Q: What is the starting design, and how does it sit?

A: It is a 63-residue minibinder against a PAS domain-containing protein from Erythrobacteraceae.

Target: MTTSERCAAIVTDPHQPDNPIVECNDQFLKLTGYERHEVIGRNCRFLTGPETDPKHSKLLHDAIAEQRPVVAEIINYRKDGTPFLNSVMIAPIFDADHSLTGFIGSQVDVSSYSPQTFASLREERAKRLAQNLTPRQRDVLSLLARGKPLKQIAFSLGLSERTVKMHRAAMLRSLQVATNAEAIRIAVRADI

Starting binder: MDEEEKEDREIIQNLRKQFKEVFPENFDPFPTISLEVLLPPMNSMLKFLKKYLRRKRRRRRRR

Predicted complex (target, then binder):
Amino acid sequence: MTTSERCAAIVTDPHQPDNPIVECNDQFLKLTGYERHEVIGRNCRFLTGPETDPKHSKLLHDAIAEQRPVVAEIINYRKDGTPFLNSVMIAPIFDADHSLTGFIGSQVDVSSYSPQTFASLREERAKRLAQNLTPRQRDVLSLLARGKPLKQIAFSLGLSERTVKMHRAAMLRSLQVATNAEAIRIAVRADI
Amino acid sequence: MDEEEKEDREIIQNLRKQFKEVFPENFDPFPTISLEVLLPPMNSMLKFLKKYLRRKRRRRRRR
Repeated sequence: MTTSERCAAIVTDPHQPDNPIVECNDQFLKLTGYERHEVIGRNCRFLTGPETDPKHSKLLHDAIAEQRPVVAEIINYRKDGTPFLNSVMIAPIFDADHSLTGFIGSQVDVSSYSPQTFASLREERAKRLAQNLTPRQRDVLSLLARGKPLKQIAFSLGLSERTVKMHRAAMLRSLQVATNAEAIRIAVRADI
Repeated sequence: MDEEEKEDREIIQNLRKQFKEVFPENFDPFPTISLEVLLPPMNSMLKFLKKYLRRKRRRRRRR
């Protein structure tokens, strides 16, 4: 470790459309698992994913729009899909004439420093997603989590298999997941 | 030394002031990290910015 930079950092340019990353260091590439050419030109939101609470993304967005510094903890994802708790610091860069020239940001994986916080944020997100389920969507999820096949779910609820498939598809959209396995993980975290 | 290095130092100083103003009472919604954990990343970020500003100045001189 002979570099002076031990932590991930980026610079973005708000004068280009969508405030893209224009520079990053090797620690950012190591942290996120992306290569430089995959990062330059993109807005940092590419790091978000299913467990990222939109309120945290909005907090960062609003600070950037208002040209003020912000520190926040947000769930982000490495290229391989691994979630981590990112402690993000962002501030505007003003030149000597007080004109905005960019934003500087740092990123630190704090999952191991705050494992209970990381787990709590994932649990709270799961509960919020589950709150948006209709009663039928919740019924379908509960029976899926118990390992019931489609025919048994339909029988238990007094519905056709076609109707259960409709509720399941809507349930997957409401939970923002693509598979039954992912939905079941959310059910466990939400204590359904 | 020269005026550009003085300007870069002023930029860095301004950033230090901005971050001091947000620590720690401005952490919302989920601040779980103490200032001691955030100082090394902040210092690393400022070193990175200093290098970026020097490279940006060198590119302007070549034009």

Two helices joined by a loop lie across the target's strands. Helix 1 covers target M89 to P92, while helix 2 reaches target C7, V11, E23 and I104. All structures and binding effects here are computed, not measured.

Q: Round 1 changes the binder's Q to I at position 18, P to V at 29 and F to I at 30. Can this out-bind the start?

A: No, it is predicted to fall short. Isoleucine cannot keep Q18's hydrogen bond to the target's P92 backbone, which may matter. In the loop, V29 trades target H56 for E73, and I30 finds no lasting partner.

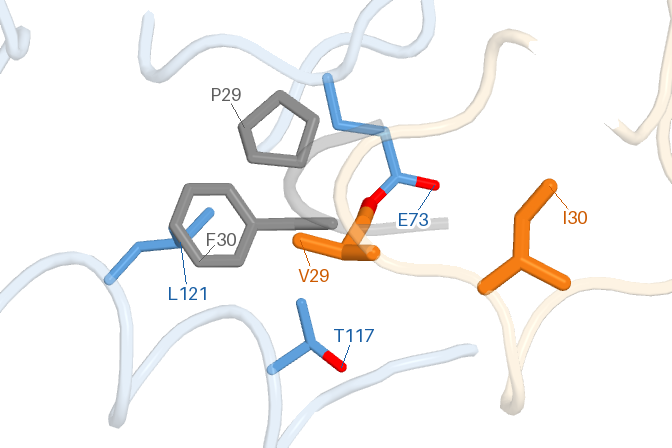
P to V at 29 and F to I at 30 near target E73, with old side chains gray, new ones orange and target residues blue. Each close-up shows one of several predicted models, with close polar atoms joined by dashes; the text counts only contacts that most of the models share.

Q: How do F to A at position 19, P to L at 41, M to G at 45 and K to L at 51 look?

A: Very poor; predicted binding deteriorates sharply, with no reliable placement. F19 and M45 covered the target's strands, so shrinking both probably removes nonpolar packing. Leucine also cannot replace K51's salt bridge to target E5.

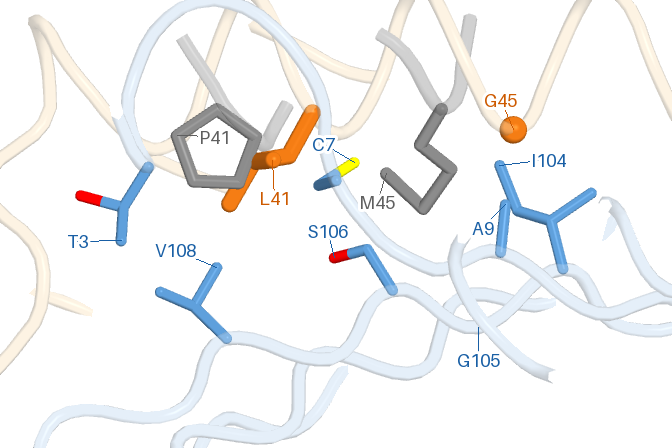
P to L at 41 and M to G at 45, with target C7, I104 and V108.

Q: Classify P to D at position 29, P to I at 41 and M to E at 42: enhancing, neutral or detrimental?

A: Neutral, as modelled. D29 and E42 lose their contacts, but I41 still meets target C7 and V108. Binder M45 picks up target M89, perhaps compensating.

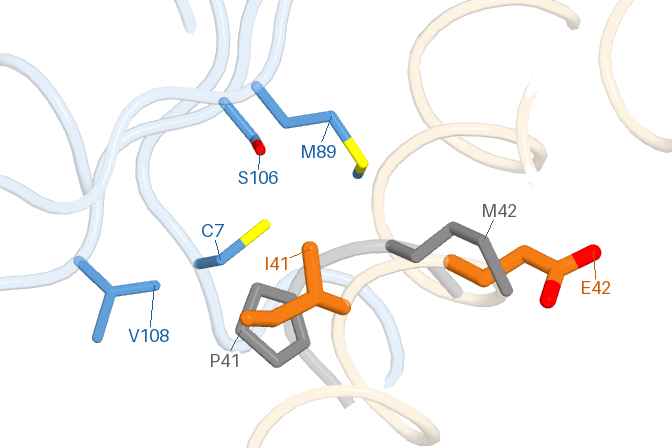
P to I at 41 and M to E at 42, with target C7, M89 and V108.

Q: What is the impact of I to Y at position 33, V to A at 37, S to W at 44 and Y to E at 52?

A: Strongly negative, in the prediction, and the binder's position becomes uncertain. Tryptophan may crowd the spot where S44 bonded to the target's R6 and C7 backbone. Glutamate may repel target E23, which Y52 rested against.

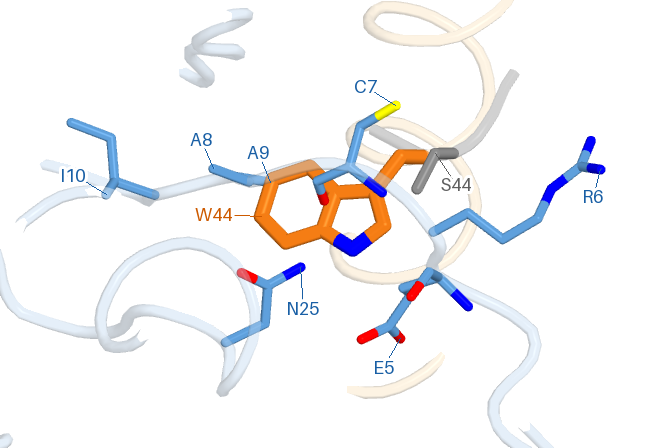
S to W at 44, with target R6, C7 and N25.

Q: With L to H at position 38, K to Y at 47 and L to M at 49, is it a better binder?

A: No, it is expected to be much poorer. Binder H38 gains hydrogen bonds to target S87 and S106, and M49 extends its packing, while Y47 lets go of target S4. The contacts hardly explain so large a drop.

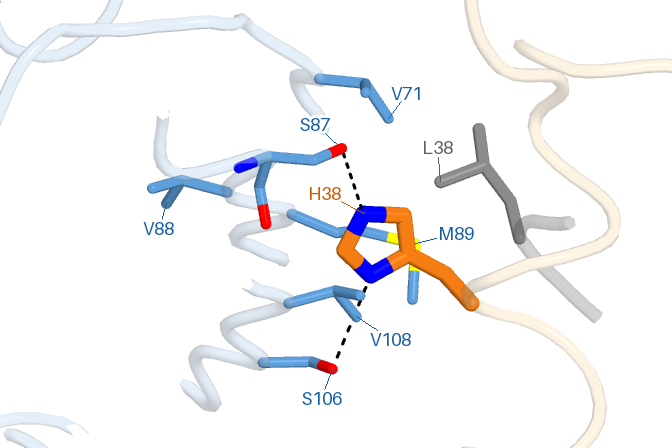
L to H at 38, with target S87, M89 and S106.

Q: Can F to Q at position 19, F to I at 23, F to Y at 27 and P to D at 41 beat the working design?

A: No, predicted binding falls. Of F19's partners, Q19 keeps only target M89. I23 and Y27 leave target V71, and D41 gives up proline's packing. This nonpolar patch probably suffers from losing so much cover.

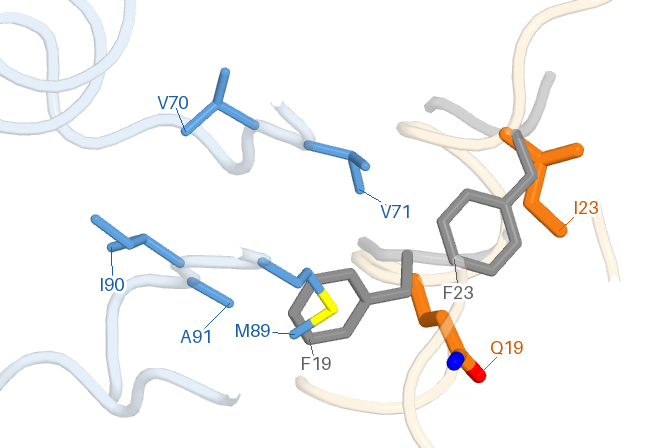
F to Q at 19 and F to I at 23, with target V71 and M89.

Q: How do F to Y at position 23, P to H at 31 and F to R at 48 look?

A: Unremarkable, with predicted binding about unchanged. The binder shifts, and R48 exchanges phenylalanine's broad packing around target A9 to V11 for a salt bridge to target E23, possibly an even trade. Y23 retains target V71, and H31 has no stable contact.

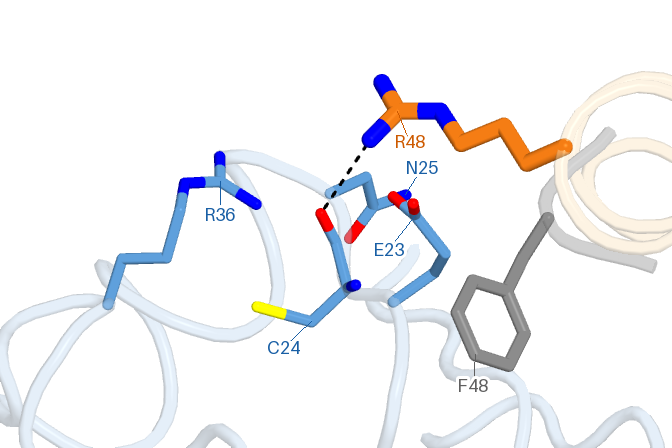
F to R at 48, with target E23, C24 and R36.

Q: How would you classify Q to M at position 18, I to N at 33 and Y to H at 52?

A: Detrimental to predicted affinity. H52 adds a hydrogen bond to target E23, but M18 loses the one to target P92, and N33 loses touch with target E73 and V110. Those losses may outweigh the gain.

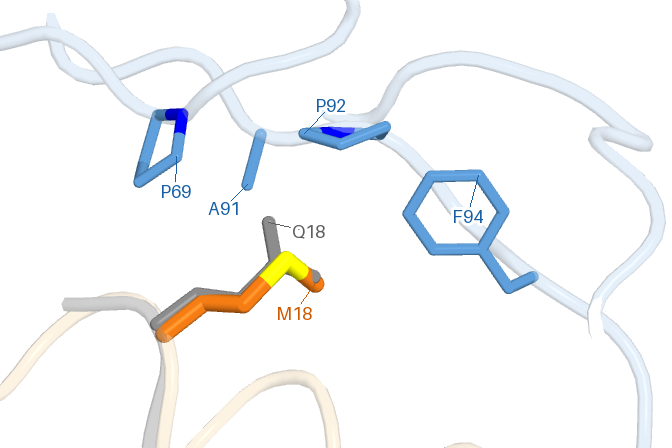
Q to M at 18, with target P69, P92 and F94.

Q: What is the impact of I to T at position 11, F to L at 19 and T to D at 32?

A: Positive, the prediction says, so all three enter the working design. Yet T11 and L19 only graze the target, and D32 drops threonine's hydrogen bonds to target E73 and S114. Binder Q18 newly meets target F94, but the contacts leave the improvement largely unexplained.

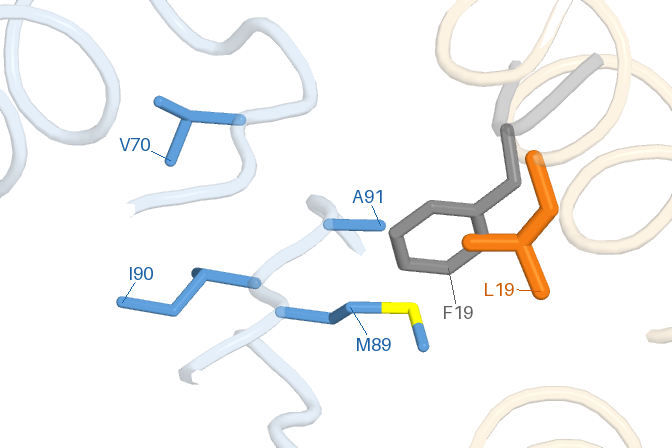
F to L at 19, with target M89, I90 and A91.

Q: Do E to R at position 7, M to Q at 45 and L to N at 49 make a better binder?

A: No, a far poorer one is predicted, with no dependable binding position. M45 and L49 both lay against target I104, and polar amides probably suit that greasy surface badly.

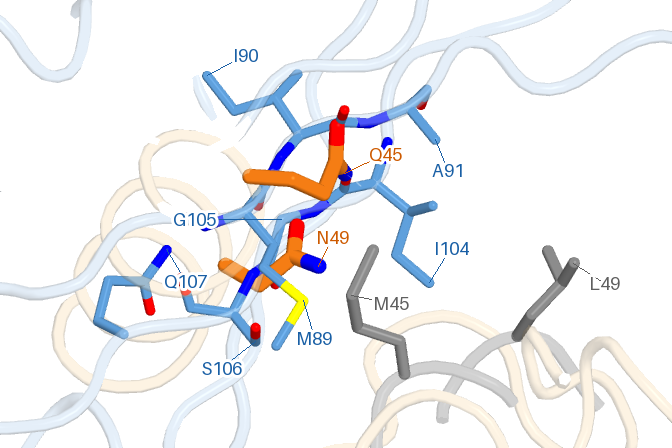
M to Q at 45 and L to N at 49, with target M89 and I104.

Q: Can E to D at position 7, S to Q at 44, Y to R at 52 and R to M at 59 out-bind the working design?

A: No, they fall far short in the prediction. D7 leaves target A96, Q44 loses serine's backbone bonds, R52 abandons target V11 and E23, and M59 forfeits a salt bridge to target E23. Helix 2 seems to lose much of its grip.

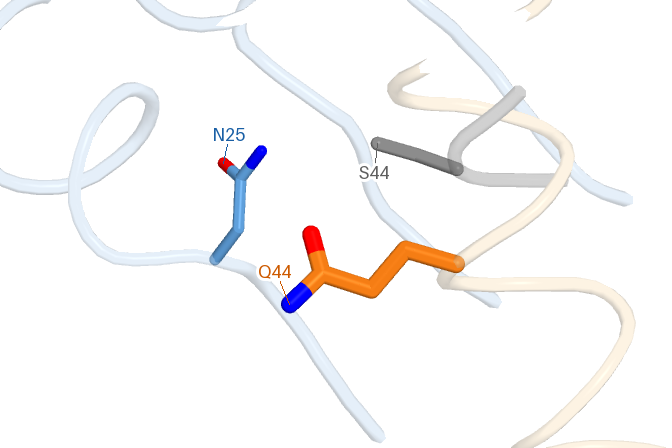
S to Q at 44, with target N25.

Q: How do V to E at position 22, L to I at 49, K to H at 51 and Y to V at 52 look?

A: Very poor; modelled binding drops steeply and no convincing complex emerges. Glutamate may be unwelcome beside nonpolar target P69 and V71, and valine may be too short to replace Y52 against target V11.

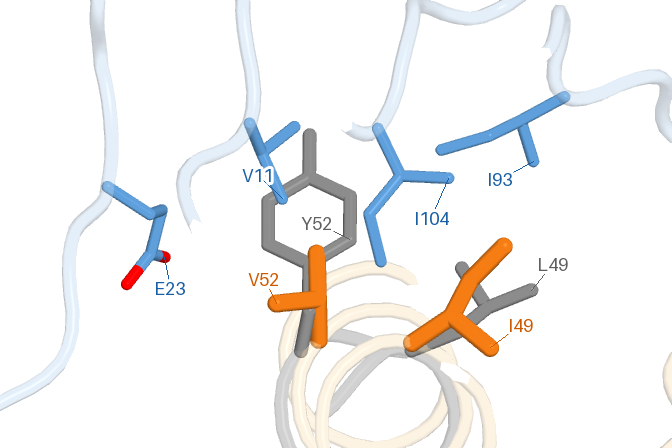
Y to V at 52 and L to I at 49, with target V11, E23 and I104.

Q: Where do you class E to I at position 7, N to R at 14 and K to Q at 56?

A: As detrimental, by prediction. R14 gains hydrogen bonds to the target's F94 and D95 backbone, and Q56 remains marginal. However, I7 leaves target A96 and binder F23 leaves target V71, which may cost more.

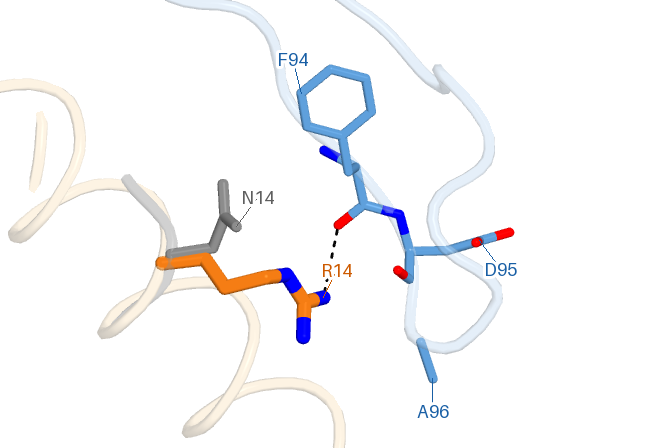
N to R at 14, with target F94, D95 and A96.

Q: What is the impact of F to Y at position 23, D to E at 32, V to I at 37 and P to H at 41?

A: Strongly negative, as computed. H41 hydrogen-bonds to target S87 and S106, I37 broadens its packing, and E32 stays unengaged. Y23 loses target V71 and M89, but tyrosine was tolerated in round 7, so the cause is unclear.

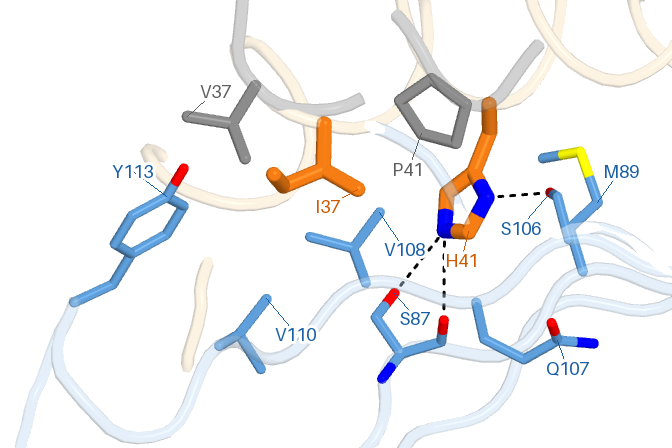
P to H at 41 and V to I at 37, with target S87, S106 and Y113.

Q: Do V to F at position 22, P to L at 40, P to H at 41 and S to T at 44 give a better binder?

A: Yes, it is predicted to be better, and becomes the working design. The larger F22 adds target V70 and M89, while L40 reaches target R6 and V108. T44 gives up serine's backbone bonds but touches target S106. Replacing prolines may also steady helix 2. H41 makes the same bonds as in round 14, so it cannot take sole credit.

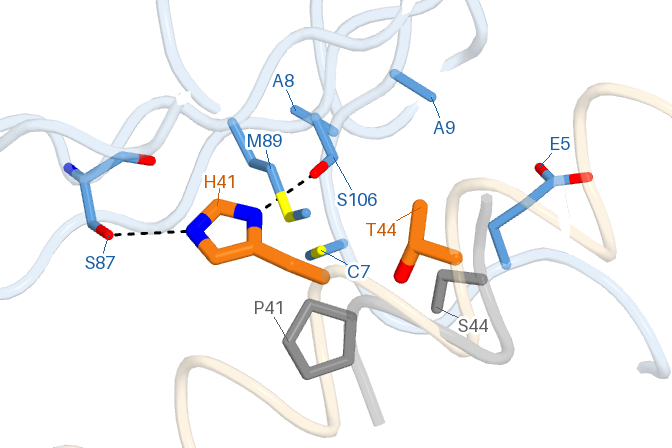
P to H at 41 and S to T at 44, with target C7, S87 and S106.

Q: Can L to K at position 15, F to Q at 23, D to P at 28 and I to L at 33 out-bind that?

A: No, predicted binding weakens. The binder shifts, with L33 reaching target V71 and P28 brushing target P69. Polar K15 and Q23 release target I104 and M89, plausibly costing nonpolar packing.

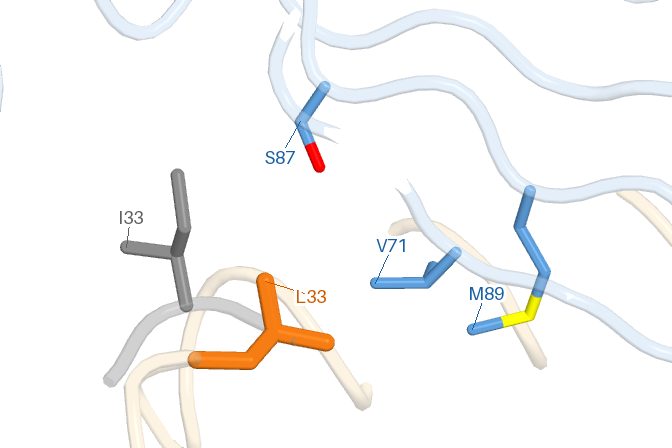
I to L at 33, with target V71, S87 and M89.

Q: Which design is best overall?

A: The round 15 design, which also carries round 9's changes. It is predicted to bind far better than the start, through a confidently modelled interface.

Final binder: MDEEEKEDRETIQNLRKQLKEFFPENFDPFPDISLEVLLLHMNTMLKFLKKYLRRKRRRRRRR

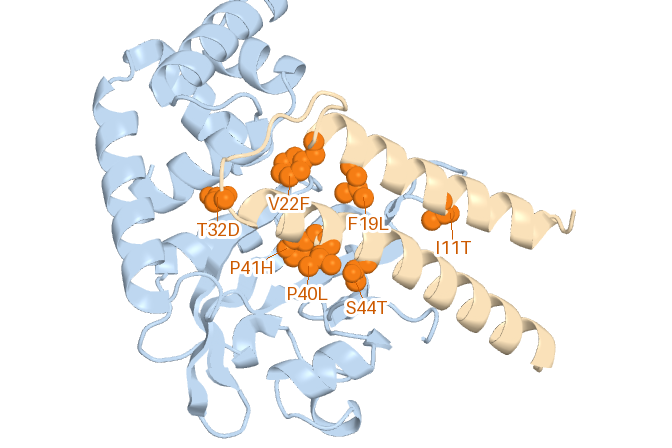
The final complex, with target pale blue, binder pale orange and changed side chains as orange spheres.

Q: What does this target want from a binder?

A: The predictions favor nonpolar cover for its strands, from binder L15, L19, F22, V37, L40, M45 and L49, with aromatic F48 and Y52 over target V11. Arginine at 48 was tolerated in a shifted arrangement.

They also favor polar partners: binder N14 and Q18 for the target's P92 to D95 backbone, H41 for target S87 and S106, and R55 for target E23.

They argue against bulk at binder position 44, polar residues at 15, 45 or 49, and replacing Y52. Because changes came in groups, these preferences are inferences, and extra hydrogen bonds did not guarantee better predicted binding.